# Substitutions in a minibinder for a Bacteroidota START domain-containing protein

The target is a START domain-containing protein from Bacteroidota.

Target sequence: MRLLMLSIVCCFCVTSHAQTWELQKNEGGIKVWTRPSGRAMDDSKVTALIKADMSDVLEALMDPLTYPKWQPKAEKVTILSESSSKTTYHMIVKTPVVADRDVIVEISQKKTSDGYTLPMTSDPDAINEKDGIVRIPIYDGEYRLVQKSSGVEVTLEYSTDPGGNVPGWLLGNAATKEPFEIFTGLKSYLE

Starting binder sequence: SEEDEEFEEAFRELLEDYHDYVKKQLRKIKRRRGYSEEEIEELEKELKKEHIQFKAESVELLRASPDRQEAVEITFARSEVLAAKFLQ

Co-folded model of the target and the binder:
């Protein structure tokens, strides 16, 4: 009887470790939060009002071939498969000084009552790794697009691991800086 | 070479990003632990002195190394030791 009660208490203790979002940046109409993920790199959440039509926002996000035009570190994108509501892409990410990365992501489109969600799931084993490029093992998340009177409220929440050997300070900085740069690029591209 | 100059400039910028990050974390952690603003400012002055020396030594290492990626790896390892000194 007492051992079963202790097991139940341990389960509740595990569930009580949920982490909260901490605001890290609020500049230029872009807000970024982070929270502990249980991995080396924090989870990130970023939001902005994009002053553009919903169809233009959807086109930018659902066509990964546009990413090099508005994501500063996106060097090259190749489409691996696509349908009307899903696209799987391979992207090479070039970062100064640090070894180049690549990632494979499936992005999907789902209608909601007030807009869309665009779930993203990484697929690191979809193709062979390339010499001199570090495969990103985790890039999972979701865009939320909500129609507003003056534009589209876009929120991205994601978990990632850059792979390889990266010092902790660089990972911490990247969890805020990368989503901020992505949304700065998105606003500039669409507005 | 032009490529080497561009790499070094990016390396210097990354080291400034490092300093900004450590400074931000230092203030956050020490405030949580009850340090006064004056105590935090003294630690920031010490961090700035260490950063100036660290940056100069890291750039010298980069310039002297035939394998610049090895110099980057050593610099990253040293950066973690330096950050731990201030953030513990």
């Amino acid at each position: 009887m007492r051992l079963l009660m202790l097991s139940i208490v341990c389960c509740f203790c595990v569930t009580s470790h949920a982490q909260t979002w901490e605001l890290q940046k609020n500049e230029g109409g872009i807000k970024v939060w982070t929270r502990p993920s249980g991995r080396a790199m924090d989870d990130s959440k970023v939001t902005a009002l994009i002053k553009a039509d919903m169809s233009d926002v959807l086109e930018a996000l659902m066509d990964p071939l546009t990413y090099p035009k508005w994501q500063p570190k996106a060097e090259k994108v190749t489409i691996l498969s696509e349908s009307s509501s899903k696209t799987t892409y391979h992207m090479i990410v070039k970062t100064p000084v640090v070894a180049d990365r690549d990632v494979i992501v499936e992005i999907s489109q789902k209608k909601t009552s007030d807009g869309y969600t665009l779930p993203m799931t990484s697929d690191p084993d979809a193709i062979n790794e390339k010499d001199g490029i570090v495969r990103i093992p985790i890039y999972d998340g979701e865009y939320r697009l909500v129609q507003k009177s003056s534009g589209v409220e876009v929120t991205l929440e994601y978990s990632t691991d850059p792979g390889g050997n990266v010092p902790g300070w660089l990972l911490g900085n990247a969890a805020t800086k990368e989503p901020f740069e992505i949304f700065t690029g998105l606003k500039s591209y669409l507005e | 070479s032009e490529e080497d100059e561009e790499f070094e400039e990016a390396f210097r910028e990354l080291l400034e990003d490092y300093h900004d990050y450590v400074k931000k974390q230092l203030r956050k952690i020490k405030r949580r632990r009850g340090y006064s603003e004056e105590e935090i400012e003294e630690l920031e002055k010490e961090l700035k002195k260490e950063h100036i020396q660290f940056k100069a030594e890291s750039v010298e290492l980069l310039r002297a190394s035939p394998d610049r990626q090895e110099a980057v790896e050593i610099t990253f390892a040293r950066s973690e030791v330096l950050a731990a000194k201030f953030l513990q």

Every structure and binding effect described here is computed, and none has been measured.

## Step 1: Phe7Val and Phe76Tyr

What happens when the binder takes Phe7Val in helix 1 and Phe76Tyr in helix 3?

Result: The pair comes out behind the starting design in the prediction. Phe7 rests on the target's loop residue Val97, whereas the shorter valine makes no lasting contact. Tyr76 keeps the phenylalanine's target partners: Val98, Pro167, Trp169 and Leu170. Elsewhere, binder Ala10 meets target Pro96, and binder Gln69 loses its hydrogen bond to the Val97 backbone. Either the lost packing or a hydroxyl among nonpolar neighbours could be responsible.

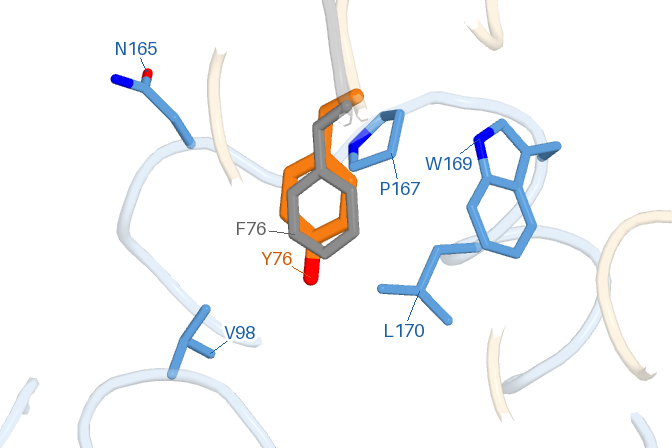
Phe76Tyr beside target Val98, Asn165, Pro167, Trp169 and Leu170, with the old side chain gray, the new one orange and target residues blue. In every panel, a dashed line is a polar contact in that particular model; the text counts only contacts that most of the models share.

## Step 2: Glu80Phe

How does the binder fare with Glu80Phe in helix 3?

Result: The predicted effect is negative. Glu80 lies against the target's loop residue Pro167, but phenylalanine finds no stable partner. The substitution seems to give up a contact and leave a hydrophobic ring unused.

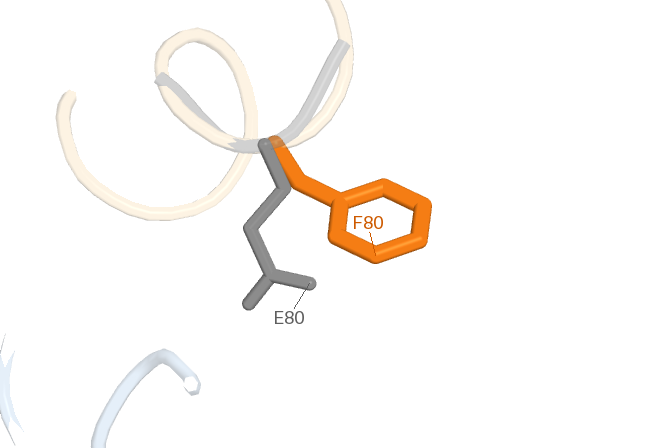
Glu80Phe, with the old binder laid onto the new pose and no target residue near enough to draw.

## Step 3: Ser79Val

What does Ser79Val do in the binder's helix 3?

Result: It comes out far behind in the prediction. Ser79 both touches and hydrogen-bonds to Trp169, in a target helix. With valine, the binder cannot be placed reliably, so its new contacts are unknown. Valine's lack of a hydroxyl and its branched shape are both plausible causes.

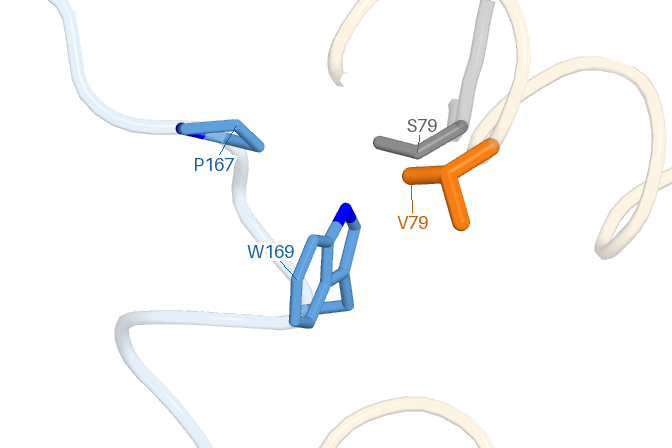
Ser79Val with target Pro167 and Trp169.

## Step 4: Tyr18Phe

What follows from Tyr18Phe, which removes a hydroxyl from the binder's helix 1?

Result: The design comes out ahead in the prediction and becomes the running best. Both rings pack against target Trp169, so the contacts do not explain the gain. Perhaps the surroundings suit a wholly nonpolar ring because they offer the hydroxyl no good partner.

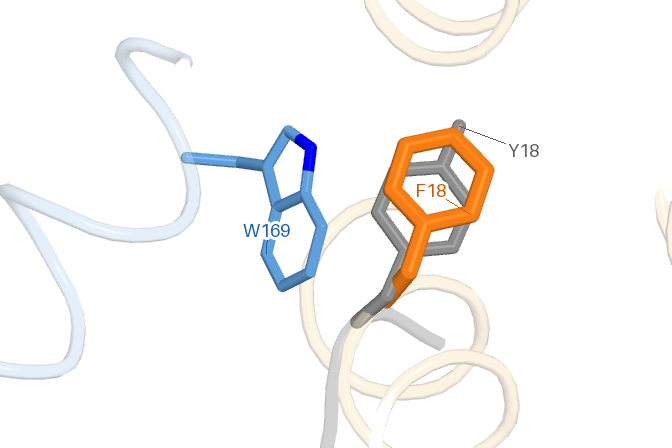
Tyr18Phe with target Trp169.

## Step 5: Phe18Ile

How does Phe18Ile at the same binder position compare?

Result: The predicted effect is strongly negative. Isoleucine still touches target Trp169, but binder Gln69 loses the contact with target Ala99 that it has in the running best. Being hydrophobic is apparently not enough here: a flat ring may fit the tryptophan, or the binder's own core, better than a branched chain.

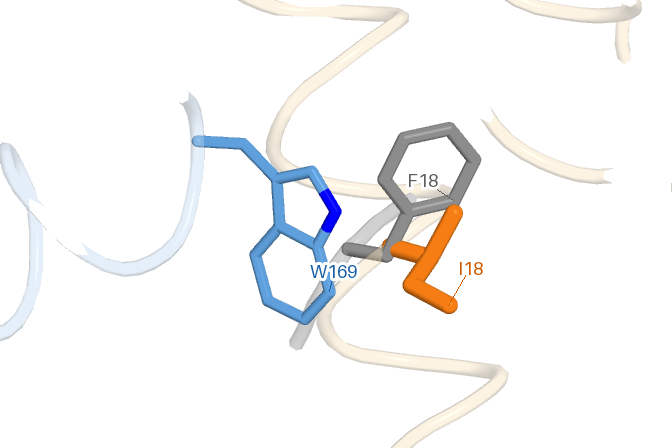
Phe18Ile with target Trp169.

## Step 6: Leu14Glu

What happens when Leu14Glu puts a charge in the binder's helix 1?

Result: This variant falls far behind the running best in the prediction. Leu14 spans target Val97 and Trp169, while glutamate keeps only Val97. Binder Gln69 also comes away from target Ala99. A carboxylate is costly to strip of water, which probably makes it a poor match for these hydrophobic neighbours.

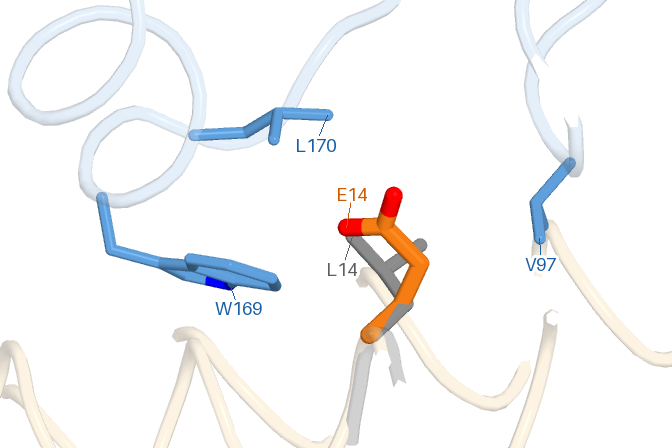
Leu14Glu with target Val97, Trp169 and Leu170.

## Step 7: Phe7Met

What is the effect of Phe7Met near the start of the binder's helix 1?

Result: The prediction is about level, and Phe7 stays. Where phenylalanine packs on target Val97, methionine only grazes Pro96 and Val97, and binder Ala10 settles against Pro96. That contact may compensate, or a long nonpolar chain may simply be adequate here.

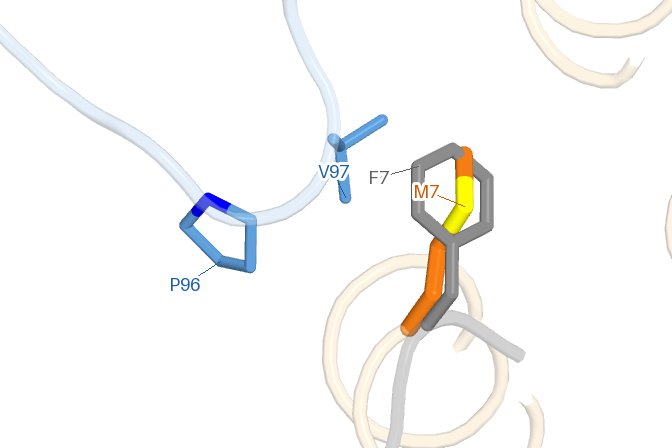
Phe7Met with target Pro96 and Val97.

## Step 8: Ser79Trp

How does the design respond to Ser79Trp in binder helix 3?

Result: The predicted effect is large and negative. The new ring touches target Trp169, but the serine's hydrogen bond to it is gone, and binder Glu80 no longer rests on target Pro167. The bulk may push this stretch of helix away from the target.

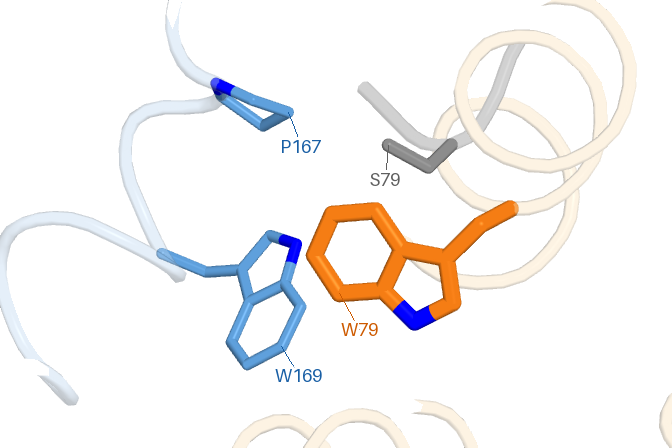
Ser79Trp with target Pro167 and Trp169.

## Step 9: Phe76Leu and Glu80Leu

What do Phe76Leu and Glu80Leu do together in the binder's helix 3?

Result: They come out behind in the prediction. In the running best, Phe76 covers target Val98, Pro167 and Leu170, while Leu76 reaches only Pro167. Leu80 keeps the glutamate's contact with Pro167 but cannot form its hydrogen bond to the backbone of target Gly168. Either loss could account for the outcome.

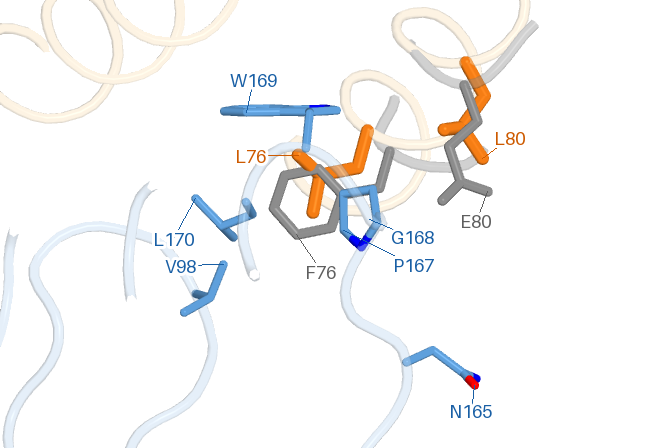
Phe76Leu and Glu80Leu with target Val98, Asn165, Pro167, Gly168, Trp169 and Leu170.

## Step 10: Phe11Leu

Where does Phe11Leu in helix 1 leave the binder?

Result: There is essentially no predicted change, and Phe11 is kept. Leucine packs on target Val97 as phenylalanine does. Binder Tyr21 gains a contact with target Gly172, while binder Gln69 loses both its hydrogen bond to the Val97 backbone and its contact with Ala99. Position 11 appears not to require a ring.

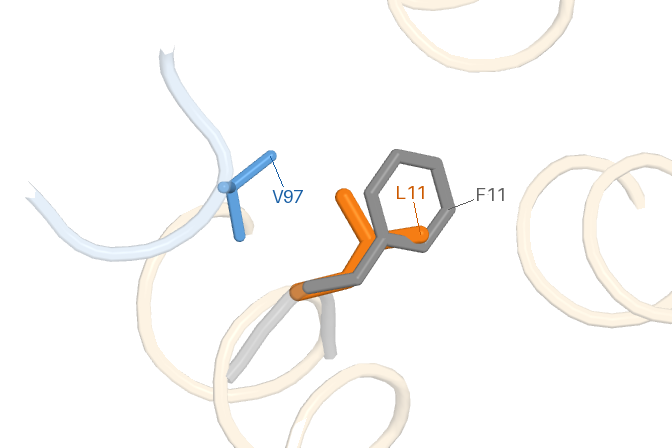
Phe11Leu with target Val97.

## Step 11: Phe7Gly and Phe18Tyr

What happens with Phe7Gly and Phe18Tyr, both in the binder's helix 1?

Result: The prediction puts the pair far behind. Glycine has no side chain to lay on target Val97 and tends to loosen helices. Tyr18 still touches target Trp169 but reverses the favorable substitution of step 4. Binder Ala10 gains target Pro96, and binder Gln69 loses target Ala99. Both substitutions may contribute.

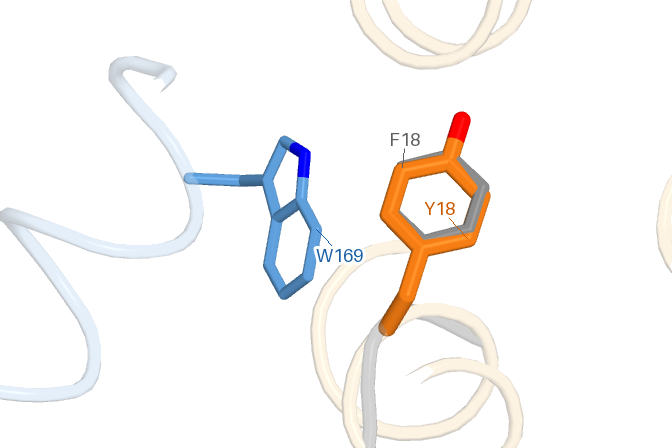
Phe18Tyr with target Trp169, the old binder laid onto the new pose.

## Step 12: Ser79Leu

How does Ser79Leu fare in the binder's helix 3?

Result: Its predicted effect is strongly negative. Leucine touches target Trp169 without the serine's hydrogen bond, and binder Gln69 and Glu80 lose their packing on target Ala99 and Pro167, respectively. Valine, tryptophan and leucine are all larger than serine and lack its hydroxyl, so the site may need small size, the hydrogen bond or both.

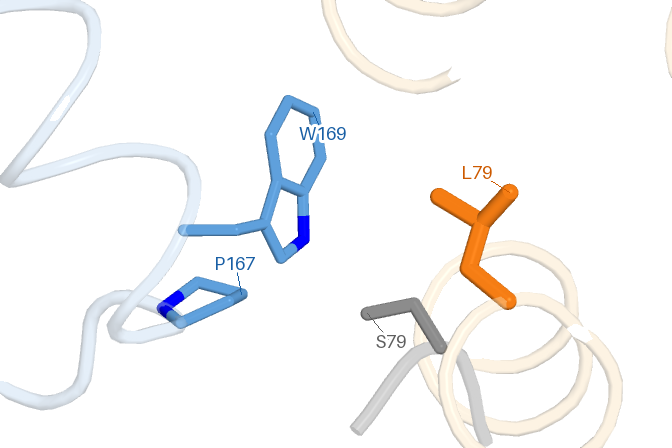
Ser79Leu with target Pro167 and Trp169.

## Step 13: Ala10Asp and Tyr21Thr

What comes of pairing Ala10Asp with Tyr21Thr in the binder's helix 1?

Result: The predicted effect is positive, and both carry forward into the new running best. Ala10 only brushes target Pro96 and Val97, whereas Asp10 packs on Pro96. Position 21 trades tyrosine's contact with target Trp169 for threonine's packing and hydrogen bond with Asn173, further along that target helix. A short hydroxyl side chain is a natural partner for an amide, though this step cannot divide the credit.

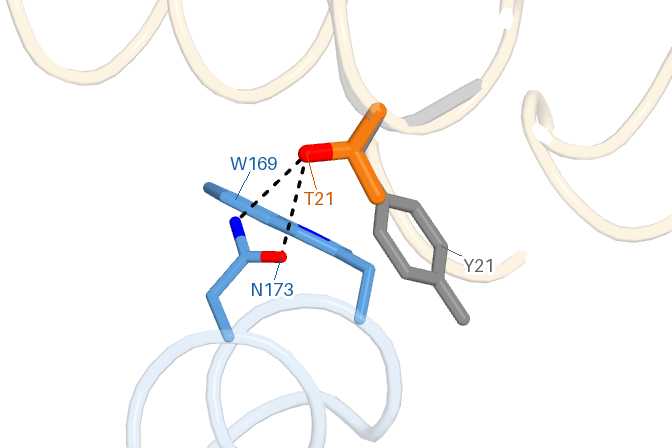
Tyr21Thr with target Trp169 and Asn173.

## Step 14: Glu73Gln and Ala83Gln

What do Glu73Gln and Ala83Gln do in the binder's helix 3?

Result: Together they come out ahead in the prediction and join the running best. Neither original residue has a lasting target contact. Gln73 hydrogen-bonds to the backbone of the target's loop residue Asn165, and Gln83 reaches target Trp169. Binder Gln69 adds a hydrogen bond to the target's Ala99 backbone, while binder Ser79 stops packing on Trp169 and binder Glu80 loses its bond to target Gly168. Glutamine can donate a hydrogen bond where glutamate cannot, and it reaches further than alanine, so either substitution could be helping.

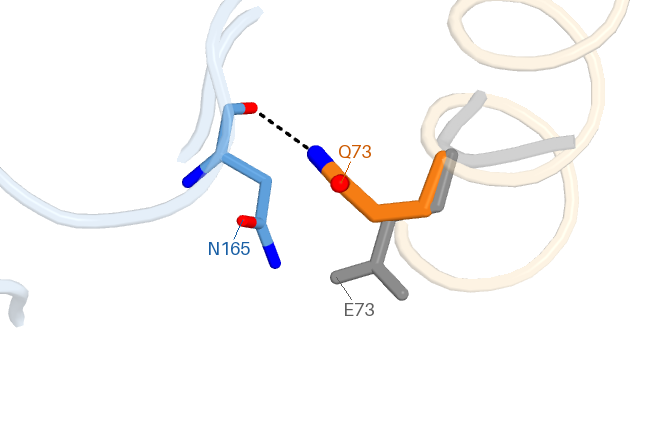
Glu73Gln with target Asn165.

## Step 15: Asp10Ser

What is the effect of Asp10Ser in the binder's helix 1?

Result: The two designs are roughly even in the prediction, so Asp10 remains. Aspartate packs on target Pro96, while serine only skims Pro96 and Val97. Neither the charge nor the closer contact seems essential. This hints that Thr21 matters more in step 13, although Tyr21Thr is not tested alone.

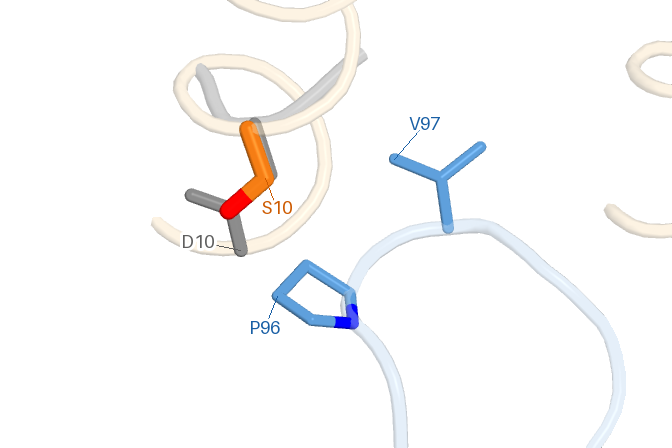
Asp10Ser with target Pro96 and Val97.

## Step 16: Thr21Asn and Thr75Leu

How does the binder fare with Thr21Asn in helix 1 and Thr75Leu in helix 3?

Result: It comes out far behind in the prediction. Asn21 loses threonine's hydrogen bond to target Asn173 and makes only glancing contact with that residue and Trp169. Position 75 has no lasting target contact before or after. The decline comes despite a salt bridge from binder Asp17 to target Lys177 and renewed packing of binder Phe76 and Ser79 on target Val98 and Trp169, respectively. The lost hydrogen bond is one possible cause, but Leu75 might also disturb the binder's own fold.

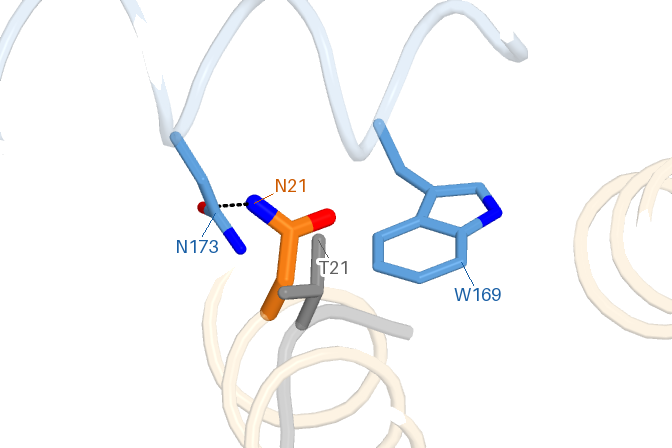
Thr21Asn with target Trp169 and Asn173.

## Step 17: Thr21Tyr and Gln69Tyr

What happens when the binder takes Thr21Tyr in helix 1 and Gln69Tyr in helix 3?

Result: The predicted effect is heavily negative. In the running best, Thr21 hydrogen-bonds to target Asn173, and Gln69 bonds to the backbone of target Val97 and Ala99 while packing on Ala99. The variant has no dependable modelled position on the target, so its contacts cannot be read. Earlier designs accommodate Tyr21, which casts some suspicion on Tyr69, but the effects are not separated.

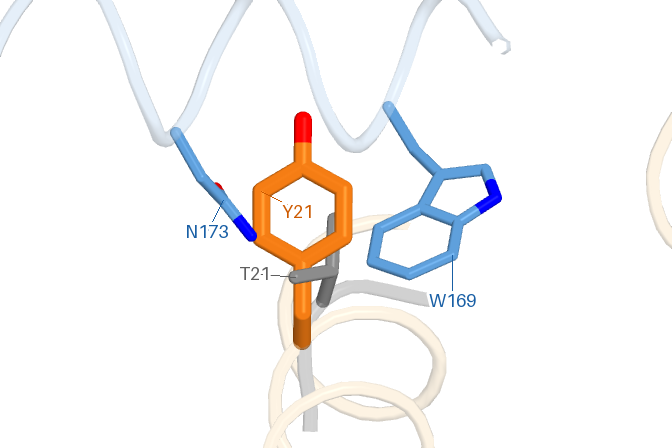
Thr21Tyr with target Trp169 and Asn173, the variant laid onto the earlier design's pose.

## The resulting design

Which design is best overall?

The design from step 14 comes out far ahead of the start in the prediction, and its interface is modelled with confidence. It carries Ala10Asp, Tyr18Phe, Tyr21Thr, Glu73Gln and Ala83Gln.

Final binder sequence: SEEDEEFEEDFRELLEDFHDTVKKQLRKIKRRRGYSEEEIEELEKELKKEHIQFKAESVELLRASPDRQEAVQITFARSEVLQAKFLQ

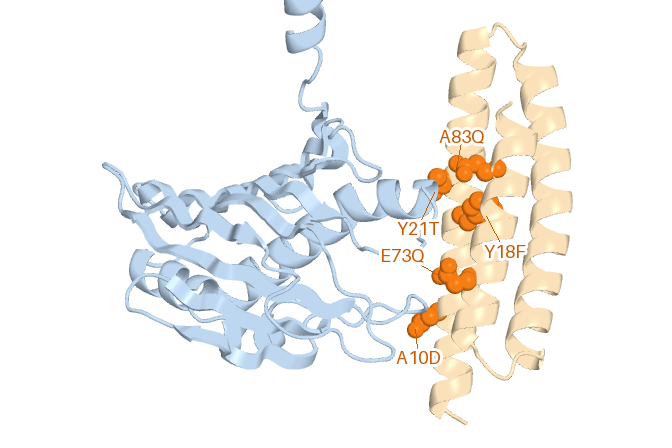
The whole final complex, with the target pale blue, the binder pale orange and the side chains that differ from the start as orange spheres.

## What this target wants from a binder

Which side chains do the predictions favor?

They favor hydrophobic cover for target Val97 and Trp169. Binder Leu14 spans both, and Phe18 meets Trp169 more favorably than tyrosine or isoleucine. Binder Phe7, Phe11 and Val72 lie on Val97, with methionine tolerated at 7 and leucine at 11. Binder Phe76 covers target Pro167 and Leu170, though its replacements are tested only in pairs.

Around this patch, the predictions favor well-placed polar groups. The clearest case is binder Ser79, small and hydrogen-bonded to target Trp169, with binder Glu80 beside target Pro167. Paired substitutions support Thr21 facing target Asn173, Gln69 and Gln73 bonding to the target's loop backbones, and Gln83 against Trp169. Binder position 10 accepts aspartate or serine.

The predictions disfavor glutamate at binder position 14, larger hydrophobic residues at 79 and phenylalanine at 80. Shrinking position 7 to valine or glycine also looks unwise, on the evidence of paired substitutions alone.